The target is a helix-turn-helix protein from Carnobacteriaceae.

Target sequence: MFSEKLKDLRKRTKKNQEEVANDLGLTRSNYSHFENGRNQPDNETLVKLANYYNVTTDYLLGHDVPDWATQEDIIDLEEMLNSNVNMAYGGENLTEEEKQRVKDVLTGIFWEKIKDRKK

Starting antibody Fv, numbered sequentially along each of its heavy (H:) and light (L:) chains: VH: EVQLVQSGAEVKKPGESLKISCKGSGYDSDLTYIGWVRQMPGKGLEWMGIIFVALSLFRYSPSFQGQVTISADKSITTAYLQWSSLKASDTAMYYCARRTGFGRERPLYWGQGTLVTVSS VL: DIVMTQTPLSSPVTLGQPASISCRSSQSLLQINGRRYLSWLQQRPGQPPRLLIYKGSNLASGVPDRFSGSGAGTDFTLKISRVEAEDVGVYYCMQDLGNLVTFGGGTKVEIK

Backbone model:
């Protein structure tokens, strides 16, 4: 979800909401509402956020949900993602950063395979 | 058609190592889980652990953690179950079971089983 | 770990009569997404297990409609409306909430 990705990205910078808002020319309240899911940014603000965090706008928007996807497809994806975050690789539990990378890779593979099934 | 073909029966002595295999065919491996199930003679089914083949992500049932090794080779769509030192109590039938990573239908295909006999 | 308690242990049944097998889980298998993470397996003598029912009540491909699954939350039932000779075997419930599967202890169905 957009709000969760935004919060995670900010935590990686080790800045608080006020610091990020100041850097972006936003009020703290506006920035806080993006992280809490109360507001959606307009396109200009979305681009500013993506550039600030050095990610794509597709990543921020939950780039992983195609417009042809059904609610059942989304439930299937969530099920798969939740199942895999509790697994290990190379004999060690995944770090939080590794969990996110696994989610991103699986999301890409999932949508590719579901698109093929709908043809 | 989806098929899981397991390696043949094994007769081993205590202390020997063993690696058995479960090879899949007739499907795309990118979203495949392979689970391993033990059935001791005359007993029920026991889940040992599972691997997500494409990324080699695995999880053991607690009672099997440290007792066996589950691995996969995604290039040949094969999962493995391995012991470094067999015990007589490892005598059992071992099944692999496949499902896809997305769940609305959850098809579950079973291999034919591999009988492992460990005796002196 | 989710404990699966299956009853009865043995179900001798007259040919053509119904059979009913119960399974109870130590925690709910009905999730907020509306899905039930409970399956039923059949193991005929000398054969590997076979999927009968998934997601609580869905018949697997090739399974006759005399088999049905019901229940929600923690209490699930497999019914065979008219037992046939080919139905002899051991039936297991299976939960797959996440990737740590657990099985019930099994119910032997036999013709008396």
């Amino acid at each position: 979800m957009f709000s969760e990705k935004l919060k995670d990205l900010r935590k990686r910078t080790k800045k608080n909401q006020e610091e990020v808002a100041n850097d972006l020319g936003l009020t703290r309240s506006n920035y806080s509402h993006f992280e809490n899911g109360r507001n959606q940014p307009d396109n200009e603000t979305l681009v500013k956020l993506a550039n600030y965090y050095n990610v794509t706008t597709d990543y921020l928007l939950g780039h992983d949900v195609p417009d042809w996807a059904t609610q059942e497809d989304i439930i299937d994806l969530e099920e798969m993602l939740n199942s895999n975050v509790n697994m290990a690789y190379g004999g060690e539990n995944l770090t939080e950063e590794e969990k996110q990378r696994v989610k991103d890779v699986l999301t890409g593979i999932f949508w590719e395979k579901i698109k093929d099934r709908k043809k | 058609e989806v098929q899981l073909v397991q390696s043949g029966a094994e007769v081993k002595k205590p202390g020997e190592s063993l690696k058995i295999s479960c090879k899949g065919s007739g499907y795309d491996s990118d979203l495949t889980y392979i689970g391993w199930v033990r059935q001791m003679p005359g007993k029920g089914l026991e889940w040992m652990g599972i691997i997500f083949v494409a990324l080699s992500l695995f999880r053991y049932s607690p009672s099997f953690q440290g007792q066996v090794t589950i691995s996969a080779d995604k290039s040949i769509t094969t999962a493995y179950l391995q012991w470094s030192s067999l015990k007589a109590s490892d005598t059992a039938m071992y099944y692999c079971a496949r499902r896809t990573g997305f769940g609305r239908e959850r098809p579950l295909y079973w291999g034919q089983g591999t009988l492992v006999t460990v005796s002196s | 770990d989710i404990v699966m308690t299956q009853t009865p242990l043995s179900s001798p049944v007259t040919l053509g009569q119904p059979a009913s097998i119960s399974c109870r889980s130590s925690q709910s298998l009905l999730q907020i997404n509306g899905r039930r993470y409970l399956s039923w397996l059949q193991q005929r003598p000398g054969q590997p297990p076979r999927l009968l029912i998934y997601k609580g009540s869905n018949l697997a491909s090739g399974v006759p409609d005399r088999f049905s699954g019901s229940g929600a939350g923690t209490d699930f039932t497999l019914k065979i409306s008219r037992v046939e000779a080919e139905d002899v075997g051991v039936y297991y419930c299976m939960q797959d909430l996440g990737n740590l599967v657990t099985f019930g202890g099994g119910t032997k169905v036999e013709i008396k």

All structures and effects on binding described here are computed, not measured.

The first variant combines H:F58I with H:F102Y, and predicted affinity increases. In CDR-H2, H:Ile58 gives up the phenylalanine's packing against target Ala88 and Tyr89 but keeps the main-chain hydrogen bond to Ala88, which needs no ring. In CDR-H3, H:Tyr102 lies against the same target residues as its predecessor: Asp76, Phe110, Ile114 and Arg117. Elsewhere, salt bridges from H:Arg104 to target Asp76 and from L:Lys55 to target Glu79 disappear, so the contacts do not explain the gain. Both mutations enter the baseline.

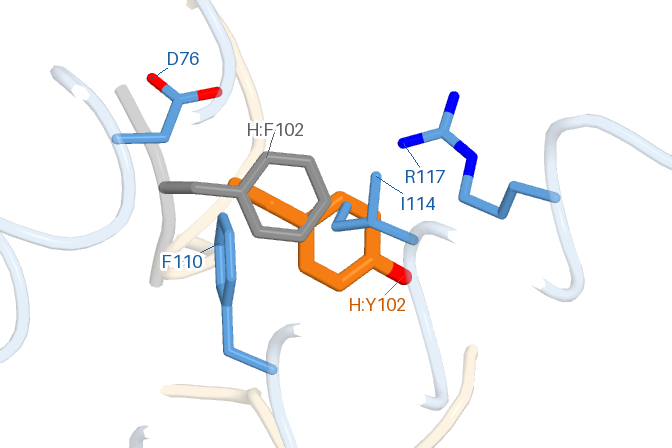
H:F102Y, with the old side chain in gray, the new one in orange, and target Asp76, Phe110, Ile114 and Arg117 in blue. In every panel, a dashed line is a polar contact in that particular model; the description keeps to bonds found in a majority of the models.

With H:Y33R and H:L57Y, predicted affinity falls sharply. In the baseline, H:Tyr33 hydrogen-bonds to target Asn84 and rests against Met87, while H:Leu57 sits in a largely hydrophobic patch that includes target Met87, Tyr89, Leu94 and Val102. The variant cannot be placed reliably on the target. A partly buried charge or an oversized ring could each be responsible, and neither is kept.

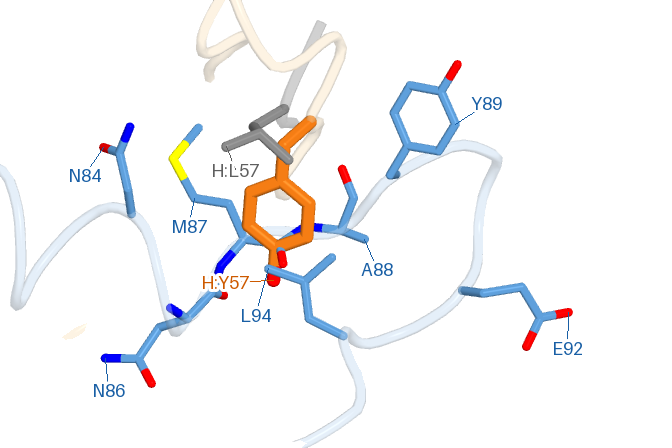
H:L57Y, overlaid on the earlier pose, with target Asn84, Met87, Tyr89 and Leu94.

The light-chain pair L:N33Y and L:L100Q is predicted to be harmless, though no better than the baseline, which stays. L:Tyr33 leans on target Ile75 as the asparagine does, and L:100 makes no lasting contact as either leucine or glutamine. A new contact between H:Ser56 and target Tyr89 brings no evident benefit.

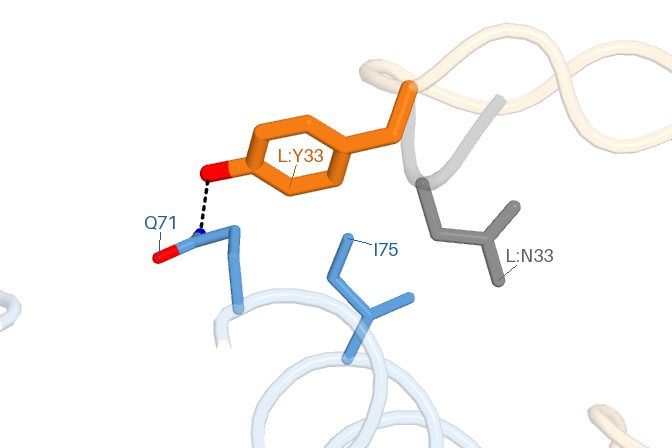
L:N33Y beside target Gln71 and Ile75.

Next come H:L31Y and H:G103E, and the modelled interface deteriorates. H:Leu31 in CDR-H1 reaches target Met80, Ile109, Phe110 and Lys113, whereas the tyrosine retains only Met80. H:Asp28 also stops packing against Lys113, and H:Glu103 merely grazes target Arg117. A flat ring probably fits this patch less well than a branched aliphatic chain, although losing the glycine may also cost something. The bridge from L:Lys55 to target Glu79 returns, but the pair is dropped.

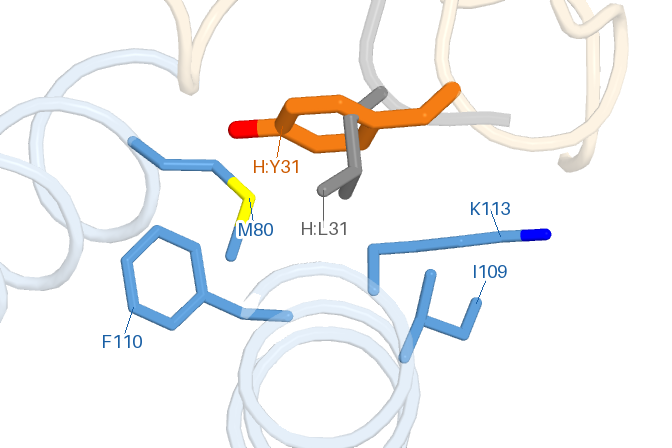
H:L31Y among target Met80, Ile109, Phe110 and Lys113.

Putting L:I32G and L:N33Y together in CDR-L1 makes predicted affinity decrease steeply. L:Ile32 has no stable target contact to lose, L:Asn33 touches target Ile75, and the variant yields no trustworthy pose for comparison. Since the same tyrosine is tolerated alongside L:L100Q, suspicion falls on the glycine, which may loosen the loop, or on the combination. The baseline is unchanged.

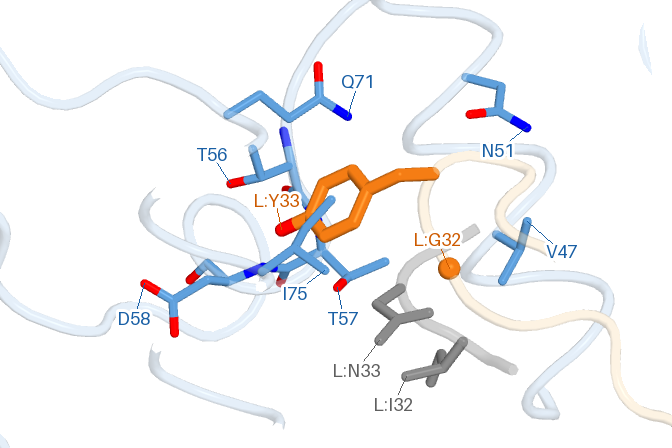
L:I32G and L:N33Y, overlaid on the earlier pose, with target residues including Thr57, Gln71 and Ile75.

Two tryptophans, H:G101W and L:Q31W, are together predicted to be harmful. H:Gly101 only brushes target Met80, while H:Trp101 presses against both Glu79 and Met80. L:31 finds no consistent partner before or after. The added contact does not pay, perhaps because an indole strains one of the loops, and both mutations are discarded.

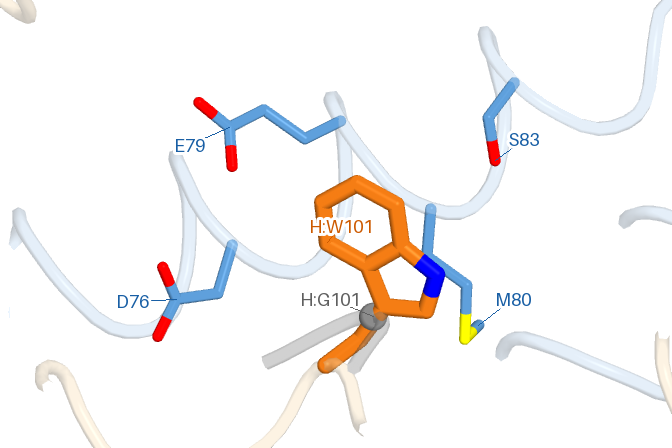
H:G101W with target Asp76, Glu79, Met80 and Ser83.

In CDR-H2, H:L55V and H:S56N are tried together, and predicted affinity falls. The shorter valine loses the leucine's contact with target Leu106 and only skims Tyr89. H:Asn56, like the serine, makes just glancing contact with the target loop around Ala88. Lost hydrophobic reach is the likeliest cause, though the two mutations are not tested separately. The baseline stands.

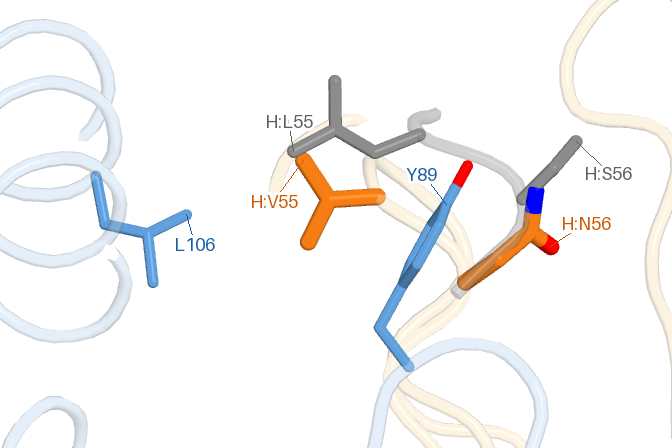
H:L55V and H:S56N with target Tyr89 and Leu106.

When H:D28N is paired with H:L57I, the modelled interface deteriorates badly. The baseline has a salt bridge from H:Asp28 to target Lys113, and H:Leu57 nestles against target Met87, Tyr89 and Leu94. No dependable pose emerges for the variant. A neutral amide cannot preserve the ion pair, and a beta-branched isoleucine may not fit where leucine does, so either could contribute. Neither is carried forward.

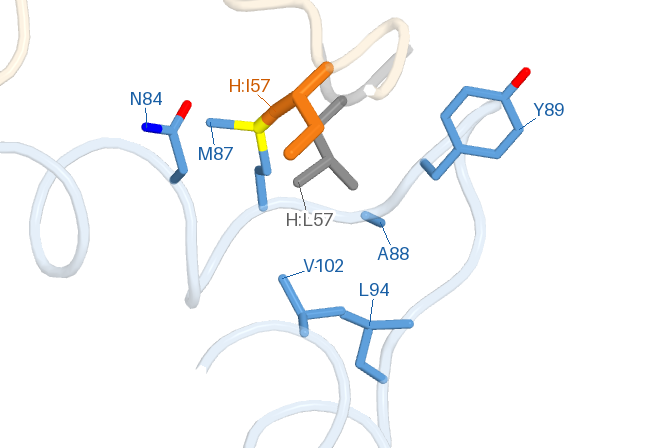
H:L57I with target Asn84, Met87, Ala88, Tyr89, Leu94 and Val102.

H:Y33I with L:N33L brings a large decrease in predicted affinity. Isoleucine has no hydroxyl to replace the hydrogen bond from H:Tyr33 to target Asn84, and leucine removes the polar amide of L:Asn33 beside target Ile75. Either loss might matter, but the variant's placement is too uncertain to show new contacts. The pair is set aside.

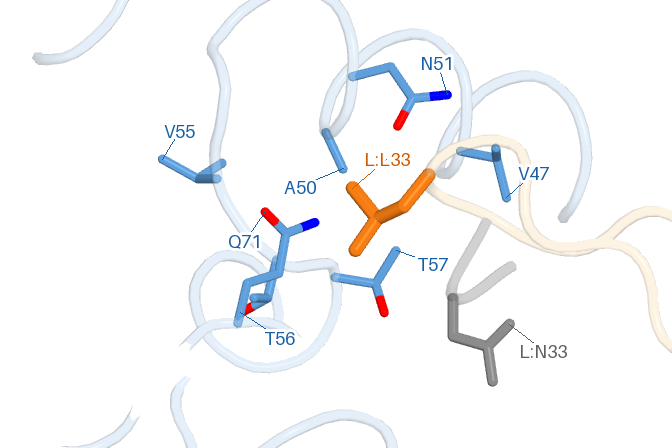
L:N33L, overlaid on the earlier pose, with target residues including Val47, Asn51, Thr57 and Gln71.

The following variant, H:Y33T plus L:G98T, is predicted to be very harmful and is not kept. Again there is no reliable complex to inspect. Threonine has a hydroxyl, but is probably too short to reproduce the tyrosine's contacts with target Asn84 and Met87. In CDR-L3, L:Gly98 lies just within reach of target Ser83, where a side chain could also cause crowding.

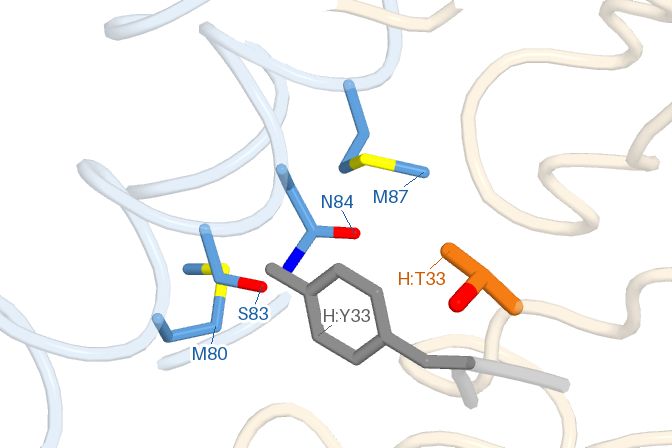
H:Y33T with target Met80, Ser83, Asn84 and Met87.

The reversion H:Y102F, made together with L:I32S, leaves predicted affinity about level. H:Phe102 still meets target Phe110, Ile114 and Arg117, though no longer Asp76, and H:Phe52 picks up target Met87. L:Ser32, like the isoleucine, has no persistent contact. This suggests that the hydroxyl at H:102 contributes little. The baseline keeps H:Tyr102 and L:Ile32.

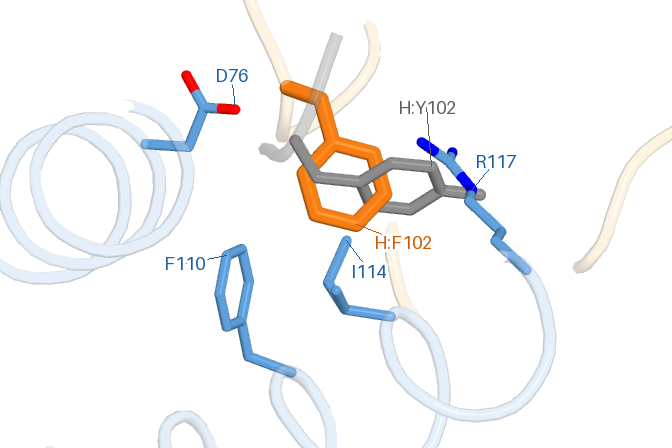
H:Y102F with target Asp76, Phe110, Ile114 and Arg117.

With H:R59L and L:Y37S, the modelled interface deteriorates severely. In the baseline, H:Arg59 lies along target Asn86 and Met87, and L:Tyr37 both rests against target Glu79 and hydrogen-bonds to it. The variant has no convincing pose, so its contacts are unknown. Serine is probably too short to reach Glu79, and leucine may suit the polar Asn86 less well than arginine does. Neither mutation is retained.

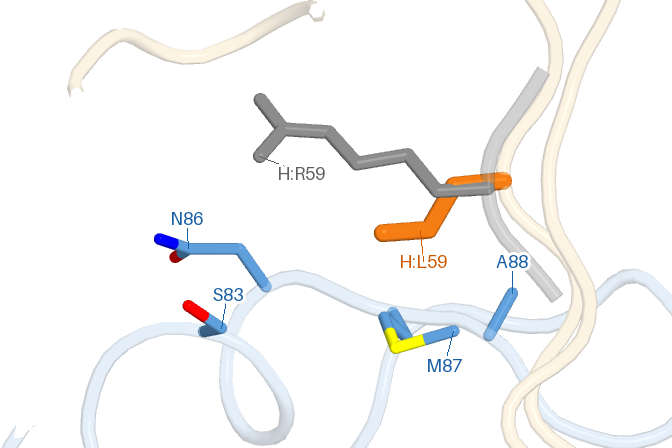
H:R59L, overlaid on the earlier pose, with target Ser83, Asn86, Met87 and Ala88.

Combining H:E105I with L:I32S makes predicted affinity rise. Neither position holds a steady contact with the target before or after, and H:Arg106 loses its salt bridge to target Glu79, so direct contacts offer no explanation. Removing a negative charge from CDR-H3 may ease repulsion from the acidic target helix, but the serine could contribute too. Both join the baseline.

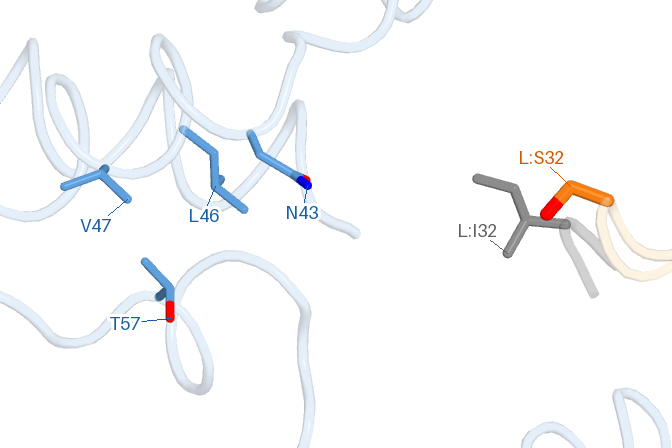
L:I32S with target Asn43, Leu46, Val47 and Thr57.

H:G101A and H:R104G, both in CDR-H3, are together predicted to be helpful. H:Gly101 only grazes target Asp76, Met80 and Phe110, whereas the alanine's methyl settles against Met80, perhaps filling a space too small for tryptophan. H:Arg104 by now has only marginal contact with target Glu79 and Ser83, and the glycine instead makes a main-chain hydrogen bond to Asp76, possibly because the loop can approach more closely. L:Asn99 gains a hydrogen bond to target Ser83, while L:Arg35 stops packing against Glu79. The credit cannot be divided, and both mutations are kept.

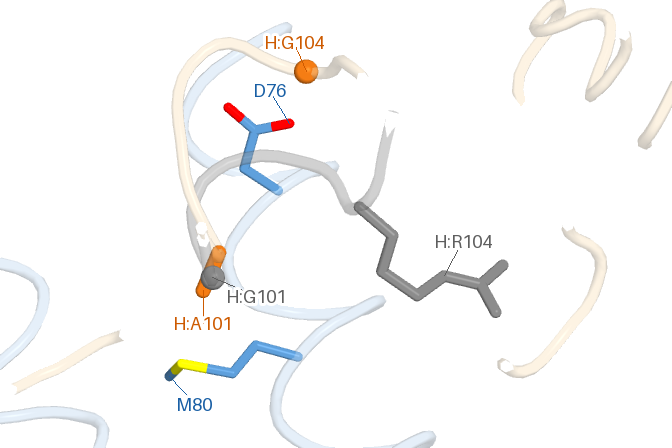
H:R104G and H:G101A with target Asp76 and Met80.

This last variant is the best overall, with predicted affinity far above that of the start and a confidently modelled interface. It carries H:F58I, H:G101A, H:F102Y, H:R104G, H:E105I and L:I32S.

Final sequence: VH: EVQLVQSGAEVKKPGESLKISCKGSGYDSDLTYIGWVRQMPGKGLEWMGIIFVALSLIRYSPSFQGQVTISADKSITTAYLQWSSLKASDTAMYYCARRTAYGGIRPLYWGQGTLVTVSS VL: DIVMTQTPLSSPVTLGQPASISCRSSQSLLQSNGRRYLSWLQQRPGQPPRLLIYKGSNLASGVPDRFSGSGAGTDFTLKISRVEAEDVGVYYCMQDLGNLVTFGGGTKVEIK

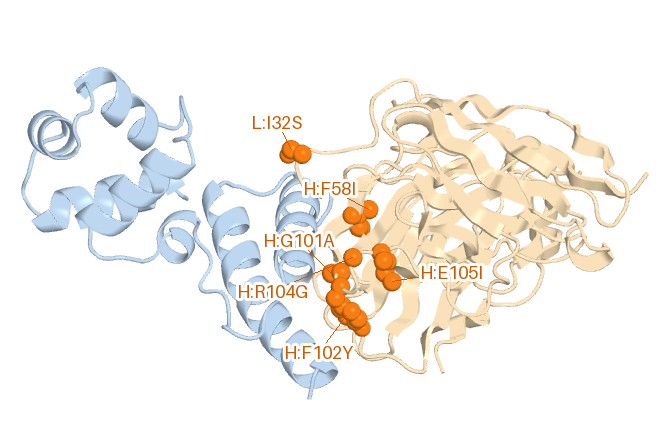
The final complex, with the target in pale blue, the binder in pale orange and the side chains that differ from the start as orange spheres.

The predictions favor a binder that covers the target's hydrophobic face with closely fitting heavy-chain residues: H:Leu31 against target Met80, Ile109 and Phe110, H:Phe52 and H:Leu55 against Leu106, and H:Leu57 against Met87, Tyr89 and Leu94. They also favor a tyrosine at H:33 to bond with target Asn84, and either tyrosine or phenylalanine at H:102 beside target Ile114 and Arg117. Complementary polar groups surround this core in the model. H:Asp28 and H:Asp30 pair with target Lys113, while L:Arg35, L:Tyr37 and L:Lys55 engage the acidic strip of target Glu72, Asp76 and Glu79.

In CDR-H3 the predictions favor small residues around the aromatic, with alanine at H:101, glycines at H:103 and H:104 offering their backbone to target Asp76, and perhaps no acid at H:105. They argue against replacing H:Tyr33 or L:Tyr37, reshaping the leucines at H:31, H:55 and H:57, or putting a bulky ring at H:101 or a glycine at L:32. Because every variant changes two residues at once, each of these single-position preferences remains an inference.